Changes to a nanobody modelled against a Rhodospirillaceae acyl carrier protein

The nanobody covers a largely helical face of acyl carrier protein from a Rhodospirillaceae bacterium, where leucine and methionine side chains lie beside a run of acidic residues and an adjoining loop. All structures and binding outcomes described here are computed predictions, and none comes from an experiment.

Target sequence: MATGTDHQPSPDTFAALYEVIGGFNKTGTVLTPGTRFSEDLNFDSLVVMEFVAEVEDRFDISVPLNLLPDIATIADFAVALEKIVAEDRR

Starting nanobody: DVQLQASGGGSVQAGGSLRLSCVASQNILDDNRVGWYRQVPGSQRERVALIYGGDTIYAGSVEGRFTISRDNAKNSIYLQMNNLKPEDSAVYYCRAGDDNSYWGQGTQVTVSS

A model of the two together, with the target as the first chain:
Amino acid sequence: MATGTDHQPSPDTFAALYEVIGGFNKTGTVLTPGTRFSEDLNFDSLVVMEFVAEVEDRFDISVPLNLLPDIATIADFAVALEKIVAEDRR
Amino acid sequence: DVQLQASGGGSVQAGGSLRLSCVASQNILDDNRVGWYRQVPGSQRERVALIYGGDTIYAGSVEGRFTISRDNAKNSIYLQMNNLKPEDSAVYYCRAGDDNSYWGQGTQVTVSS
């Protein structure tokens, strides 16, 4: 049960991520916030790194690699991405 | 202060080759992520080649012509550029770091037709 205020990534962040992921979506999976990179999209470590690099290029940011072990779903990445963008602006 | 120093740029005719080198002031090239980017004035910096762990990723425009490598004993990464084209003309920057990113100052590559 979600109690109190949960911060969810914006629809714009998801839309941008879906666009980037579309270039790597060889399984043709319908993308949702709960979609898993490994189990649903069959991303291996190389594809993950290619995807991360494309996100870095798209958002003009650097993604710390120590965040990646905790990321399983598109929603997980979107949360991390918004934190990176917010910290970059400070 | 971590510093990356890129060198090996210069002028060459189309079809020629150049080898870029990047030396780190500290032993940060043990990190999993190192790479080369390039930038033409007025454009966004473009990723050219990236080593991540044991894997490499190349931009499509350079695949088959460029080879990235590293020598951790020398704190260096390299970019071998073969069959150069005028479109490859740019300032080339090396990058290193897993959690933070460190960037070199750049080395100019100019390819004349």
């Amino acid at each position: 049960m979600a109690t109190g205020t949960d911060h969810q990534p914006s629809p714009d962040t998801f839309a941008a991520l879906y666009e980037v992921i579309g270039g790597f979506n060889k399984t043709g999976t319908v993308l949702t916030p709960g979609t898993r990179f490994s189990e649903d999209l069959n991303f291996d470590s190389l594809v993950v790194m290619e995807f991360v690099a494309e996100v870095e290029d798209r958002f003009d940011i650097s993604v710390p690699l120590n965040l990646l072990p905790d990321i399983a779903t598109i929603a997980d990445f979107a949360v991390a991405l918004e934190k990176i963008v917010a910290e970059d602006r400070r | 202060d971590v510093q990356l120093q890129a060198s090996g740029g210069g002028s060459v005719q189309a079809g020629g080759s150049l080898r870029l080198s990047c030396v780190a002031s500290q032993n940060i090239l043990d990190d999993n992520r190192v790479g080369w980017y390039r930038q033409v004035p007025g454009s966004q910096r473009e990723r050219v080649a990236l080593i991540y762990g044991g894997d490499t990723i190349y931009a499509g425009s350079v695949e088959g012509r460029f080879t990235i490598s590293r020598d951790n004993a020398k704190n260096s990464i390299y970019l071998q550029m073969n069959n150069l084209k005028p479109e490859d003309s740019a300032v080339y920057y090396c990058r290193a770091g897993d959690d933070n990113s460190y960037w070199g100052q750049g080395t100019q590559v100019t390819v004349s037709s």

Residues are numbered sequentially along each chain, without an antibody numbering scheme. Initially, the binder's CDR2 lies over target Leu46, Met49 and Glu50, while CDR1 and CDR3 reach Glu56 and the stretch from Ser62 to Asn66. Framework Arg47 forms salt bridges with target Glu54 and Asp57. Each round alters the binder and is compared with the best design so far.

Round 1, Arg95Lys in CDR3, gives a predicted loss. The arginine forms a salt bridge with target Glu56 and a hydrogen bond to Ser62, whereas the lysine variant cannot be placed confidently. Lysine keeps the charge, so arginine's reach and broad hydrogen-bonding tip probably matter.

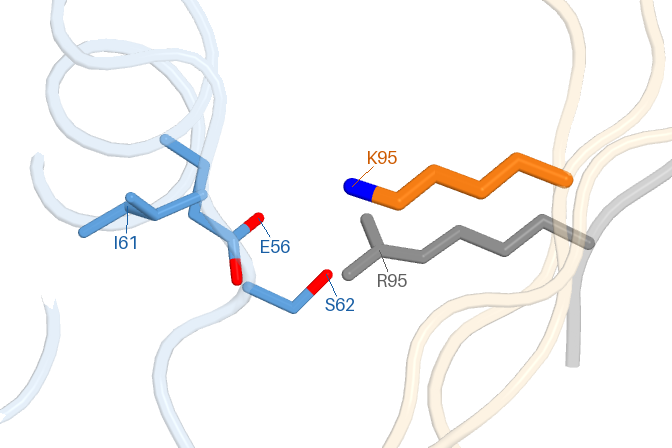
Arg95Lys near target Glu56, Ile61 and Ser62, with the old side chain gray, the new one orange and target residues blue. Each close-up shows one of several predicted models, with close polar atoms joined by dashes; the text goes by what most predictions agree on, which may be fewer bonds.

In round 2, Arg33Ser/Asp99Ser brings a large predicted loss. In CDR1, Arg33 pairs with target Glu56, hydrogen-bonds to the Val63 backbone and rests against Leu65; in CDR3, Asp99 bonds to the Asn66 backbone. Serine may be too short for these roles, but the variant's position is uncertain and neither change is isolated.

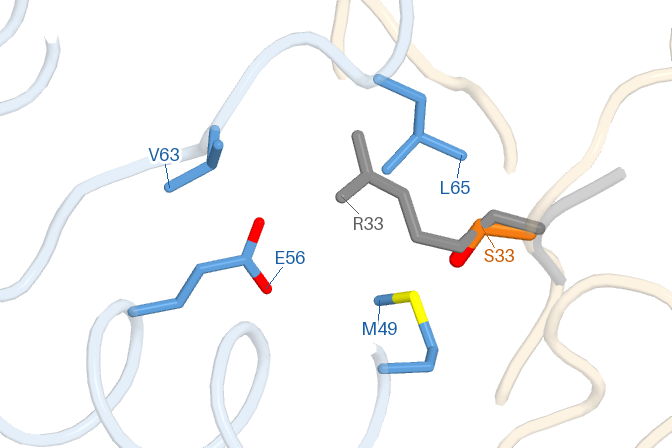
Arg33Ser overlaid on the earlier pose, with target Met49, Glu56, Val63 and Leu65.

Ser101Asn, in round 3, is a predicted loss. This CDR3 serine only grazes target Ser62, and the variant has no reliable placement. So faint a contact does not explain the result.

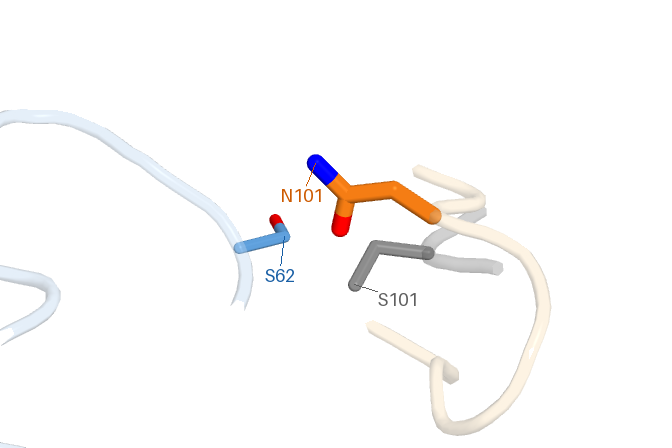
Ser101Asn overlaid on the earlier pose, beside target Ser62.

Round 4 combines Leu50Met/Thr56Trp/Asp98Arg, for a large predicted loss. In CDR2, Leu50 hardly meets target Ala53 and Thr56 has no consistent contact, while Asp98 in CDR3 lies against target Leu65, hydrogen-bonded backbone to backbone. The added bulk could disturb either loop, though no trustworthy pose emerges to show how.

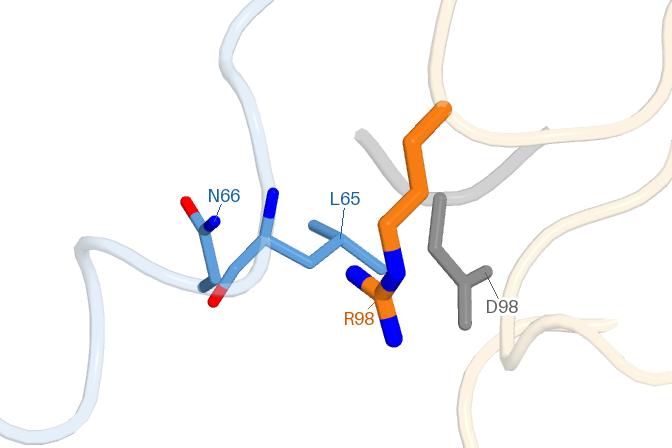
Asp98Arg overlaid on the earlier pose, near target Leu65 and Asn66.

With Leu50Val/Asp55Ser/Arg95Tyr, round 5 yields a large predicted loss and an unresolved binding mode. Tyrosine cannot reproduce the salt bridge from Arg95 to target Glu56, a plausible cause. The CDR2 changes may contribute, since they shorten side chains near target Ala53 and Leu46.

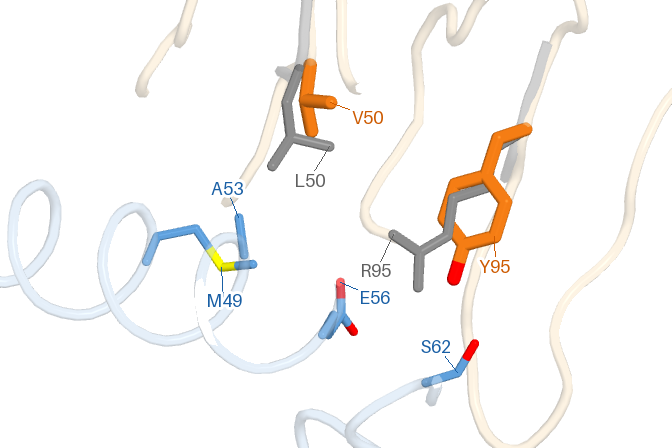
Arg95Tyr and Leu50Val overlaid on the earlier pose, with target Met49, Ala53, Glu56 and Ser62.

Round 6 tests Arg95His alone, and the predicted loss is large. Histidine is shorter than arginine and mostly neutral, making it a poor partner for target Glu56. The variant's pose is uncertain, but the substitutions at this position together suggest a need for both arginine's charge and its shape.

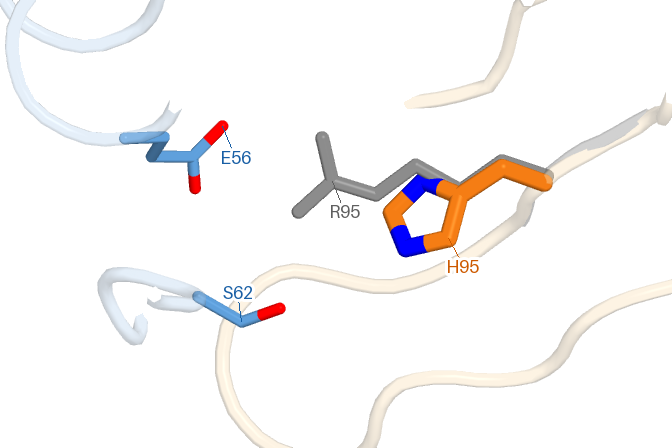
Arg95His overlaid on the earlier pose, facing target Glu56 and Ser62.

Tyr52Ala in round 7 produces a large predicted loss. The CDR2 tyrosine sits against target Met49 and Leu65, and without it the binder finds no dependable position. A methyl group is probably too small to cover this hydrophobic patch.

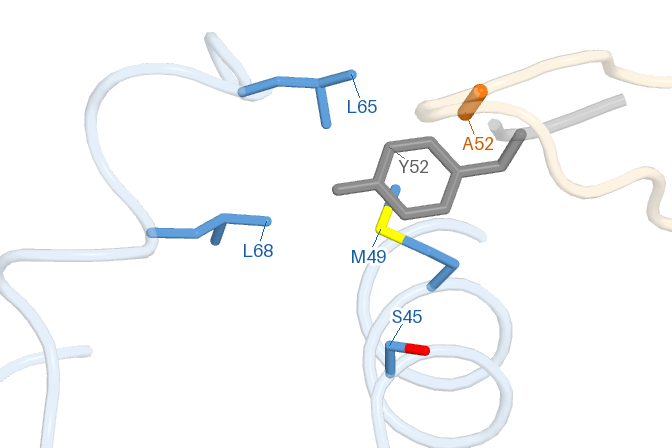
Tyr52Ala among target Ser45, Met49, Leu65 and Leu68.

For round 8, Asp55Gln/Ile57Lys/Ser101Asp, the result is a large predicted loss. Binder Asp55 touches target Leu46, and Ile57 nestles against Leu46, Met49 and Glu50. Lysine may suit that partly nonpolar site poorly, and Asp101 adds negative charge near an acidic surface. With the pose in doubt, these remain conjectures.

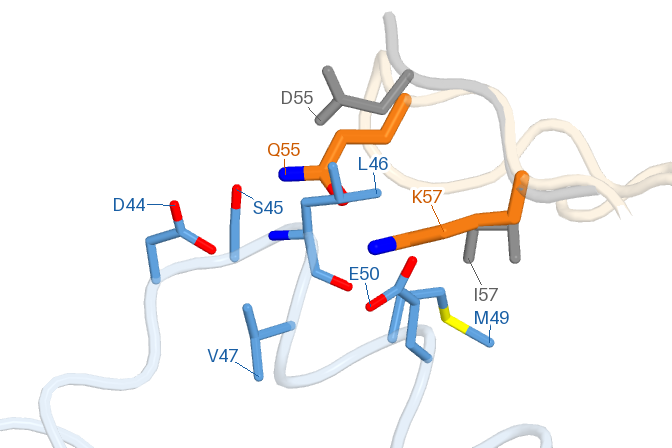
Ile57Lys and Asp55Gln overlaid on the earlier pose, near target Leu46, Met49 and Glu50.

Round 9, Tyr52Ile, gives a predicted gain. Isoleucine keeps the contact with target Met49 but leaves Leu65, and the binder shifts. Its Asn32 now meets Leu65, and Arg33 settles against Glu56 and Ser62, while Gln44 loses its bond to the target Asp57 backbone and Asp98 parts from Leu65. A compact hydrophobic side chain, larger than alanine, may allow a better fit. The change is carried forward.

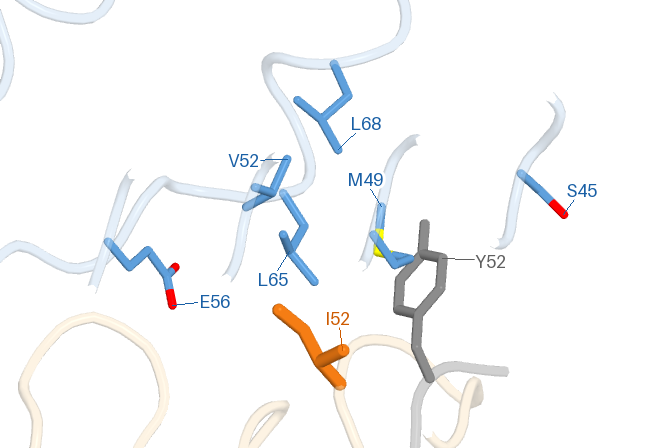
Tyr52Ile with target Met49, Val52, Glu56 and Leu65.

A large predicted loss follows Ser101Gly in round 10. In the shifted pose, binder Ser101 hydrogen-bonds to target Ser62. Glycine removes the hydroxyl and may loosen CDR3, although the variant cannot be positioned with confidence. Since asparagine also fared poorly, serine's small polar side chain seems suited to this spot.

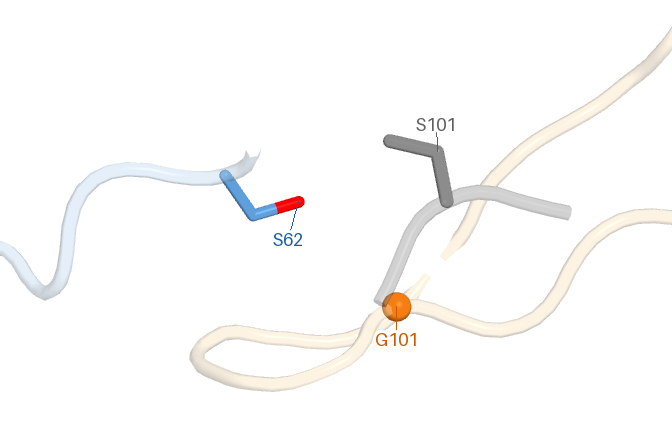
Ser101Gly beside target Ser62.

Round 11 introduces Arg33Lys/Ile52Ala/Thr56Ala, a predicted loss. Lys33 retains the links to target Glu56, Val63 and Leu65 and adds a hydrogen bond to Ser62. Ala52 only brushes Met49 and Leu65, and Ala56 stays marginal to Leu46. Binder Asp98 gains contacts along the target loop, but Asp55 leaves Met49 and Ser101 loses its bond to Ser62. Thinner hydrophobic packing is a likely cause, consistent with round 7.

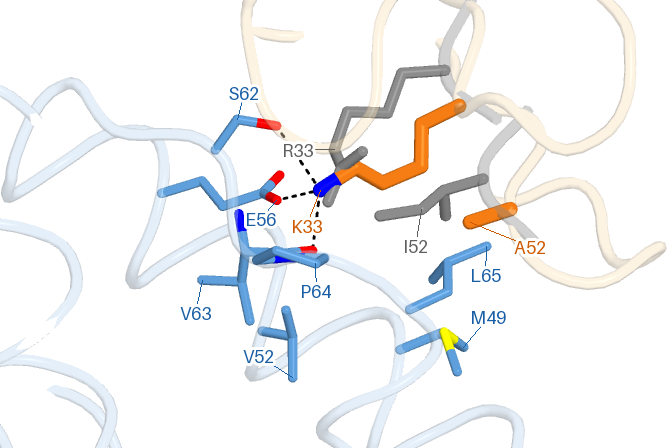
Arg33Lys and Ile52Ala with target Met49, Glu56, Ser62, Val63 and Leu65.

Leu50Val/Thr56Val, in round 12, leads to a large predicted loss and no credible pose. The original residues make only glancing contact with target Ala53 and Leu46, respectively. The interface offers little explanation, and an effect on the shape of CDR2 is possible.

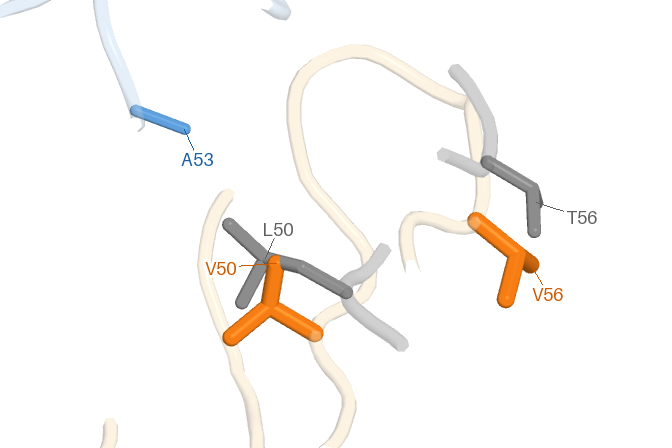
Thr56Val and Leu50Val, with target Ala53.

In round 13, Arg33His/Asn100His amounts to a predicted loss. His33 still bonds to the target Val63 backbone, but a hydrogen bond replaces the salt bridge to Glu56, and its packing against Ser62 and Leu65 disappears. His100 in CDR3 remains peripheral. Binder Ile52 gains target Leu65 and Arg95 reaches the Ile61 backbone, while Ser101 releases Ser62. The missing charge at position 33 may outweigh these additions.

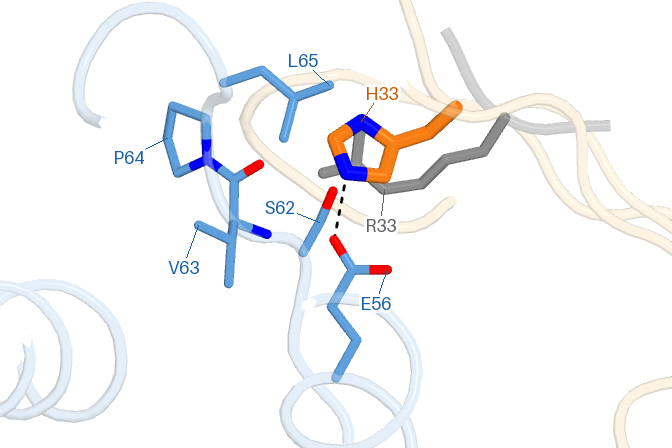
Arg33His with target Glu56, Ser62, Val63 and Leu65.

Round 14, Ile57Asn/Ser101Asn, registers a large predicted loss, with the binder's placement unclear. The changes replace a nonpolar side chain lying against target Glu50 and the hydroxyl bonded to Ser62. Ser101Asn was already unfavorable alone in the starting design, so the share due to position 57 is unknown.

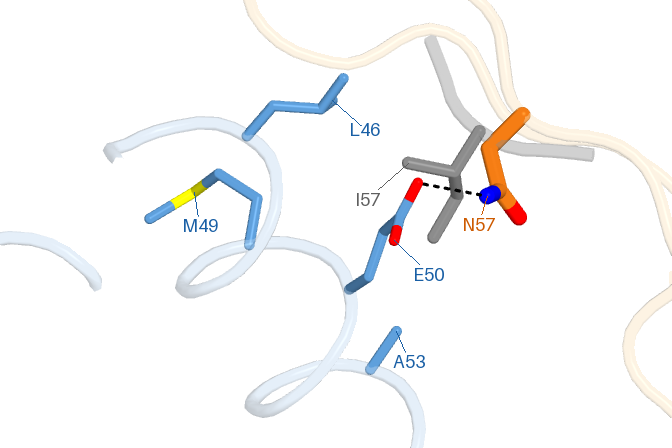
Ile57Asn near target Leu46, Met49, Glu50 and Ala53.

From Asp55Phe/Ile57Leu in round 15 comes a predicted gain. Phe55 covers target Leu46 and Met49, as the aspartate did, and extends to Ser45, while Leu57 preserves the contact with Glu50. Binder Ile52 picks up target Leu65 and Arg95 bonds to Ser62, though framework Tyr37 no longer packs against Asp57. An aromatic ring plausibly suits this hydrophobic patch better than a carboxylate, but neither change is tested alone. Both are kept.

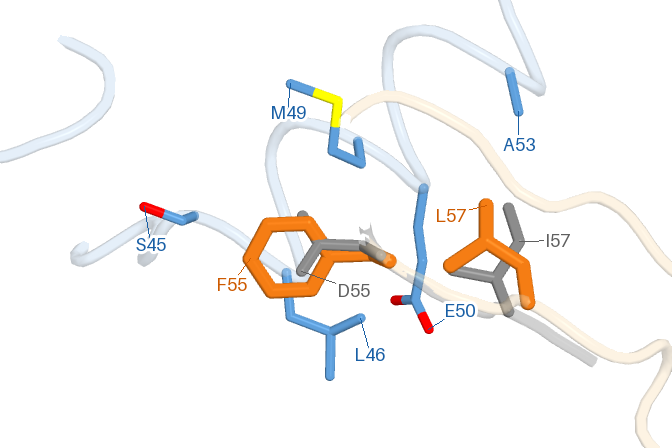
Asp55Phe and Ile57Leu against target Ser45, Leu46, Met49 and Glu50.

Round 16 makes Arg33Lys/Gly97Arg/Asp98Gly and returns a predicted gain. Where Gly97 in CDR3 had no stable contact, arginine forms salt bridges with target Glu56, Asp57 and Asp60 and bonds to the Ile61 backbone. Lys33 maintains the links to Glu56 and Val63, touches Leu65 and hydrogen-bonds to Ser62, as does the Gly98 backbone. Binder Arg95 trades Glu56 and Ser62 for salt bridges with Asp57 and Asp60, Tyr37 returns to Asp57, and Asn32 leaves Leu65. Adding positive charge and removing an aspartate probably complements the acidic surface, although the individual contributions cannot be separated. These changes are retained.

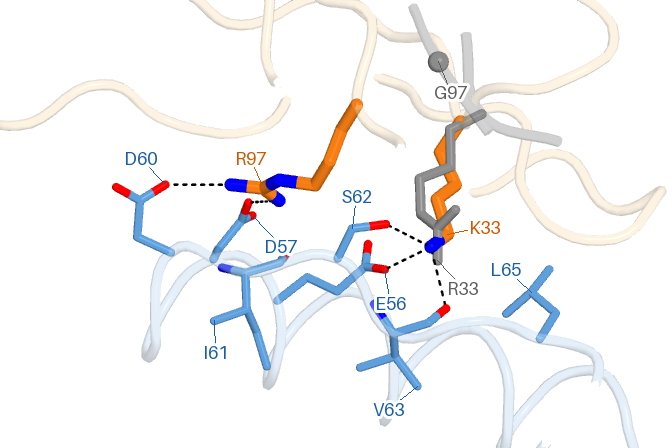
Arg33Lys and Gly97Arg with target Glu56, Asp57, Asp60, Ile61, Ser62 and Val63.

The best design overall carries Arg33Lys/Tyr52Ile/Asp55Phe/Ile57Leu/Gly97Arg/Asp98Gly. It shows a large predicted gain over the start, and its interface is modelled with confidence.

Final nanobody: DVQLQASGGGSVQAGGSLRLSCVASQNILDDNKVGWYRQVPGSQRERVALIIGGFTLYAGSVEGRFTISRDNAKNSIYLQMNNLKPEDSAVYYCRARGDNSYWGQGTQVTVSS

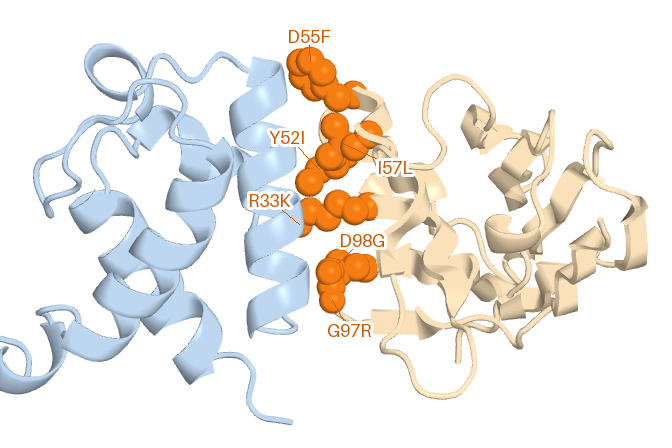
The whole final complex, with the target pale blue, the binder pale orange and side chains that differ from the start as orange spheres.

The predictions favor a binder that meets the target's acidic residues with long, positively charged side chains. Arg95 and Arg97 engage the cluster of Glu56, Asp57 and Asp60, lysine or arginine at position 33 joins Glu56 to the Val63 backbone, and framework Arg47 pairs with Glu54 and Asp57, supported by Tyr37. In CDR2 they favor nonpolar side chains: isoleucine at 52 against target Met49, Val52 and Leu65, phenylalanine at 55 over Leu46 and Met49, and leucine or isoleucine at 57 beside Glu50.

The predictions weigh against replacing binder Arg95, even with lysine, shrinking position 52 to alanine, or exchanging Ser101 for glycine or asparagine. Serine or histidine at 33, polar residues at 57 and substitutions at 50 or 56 also accompany predicted losses, but only in combinations, so the case for avoiding them is less certain.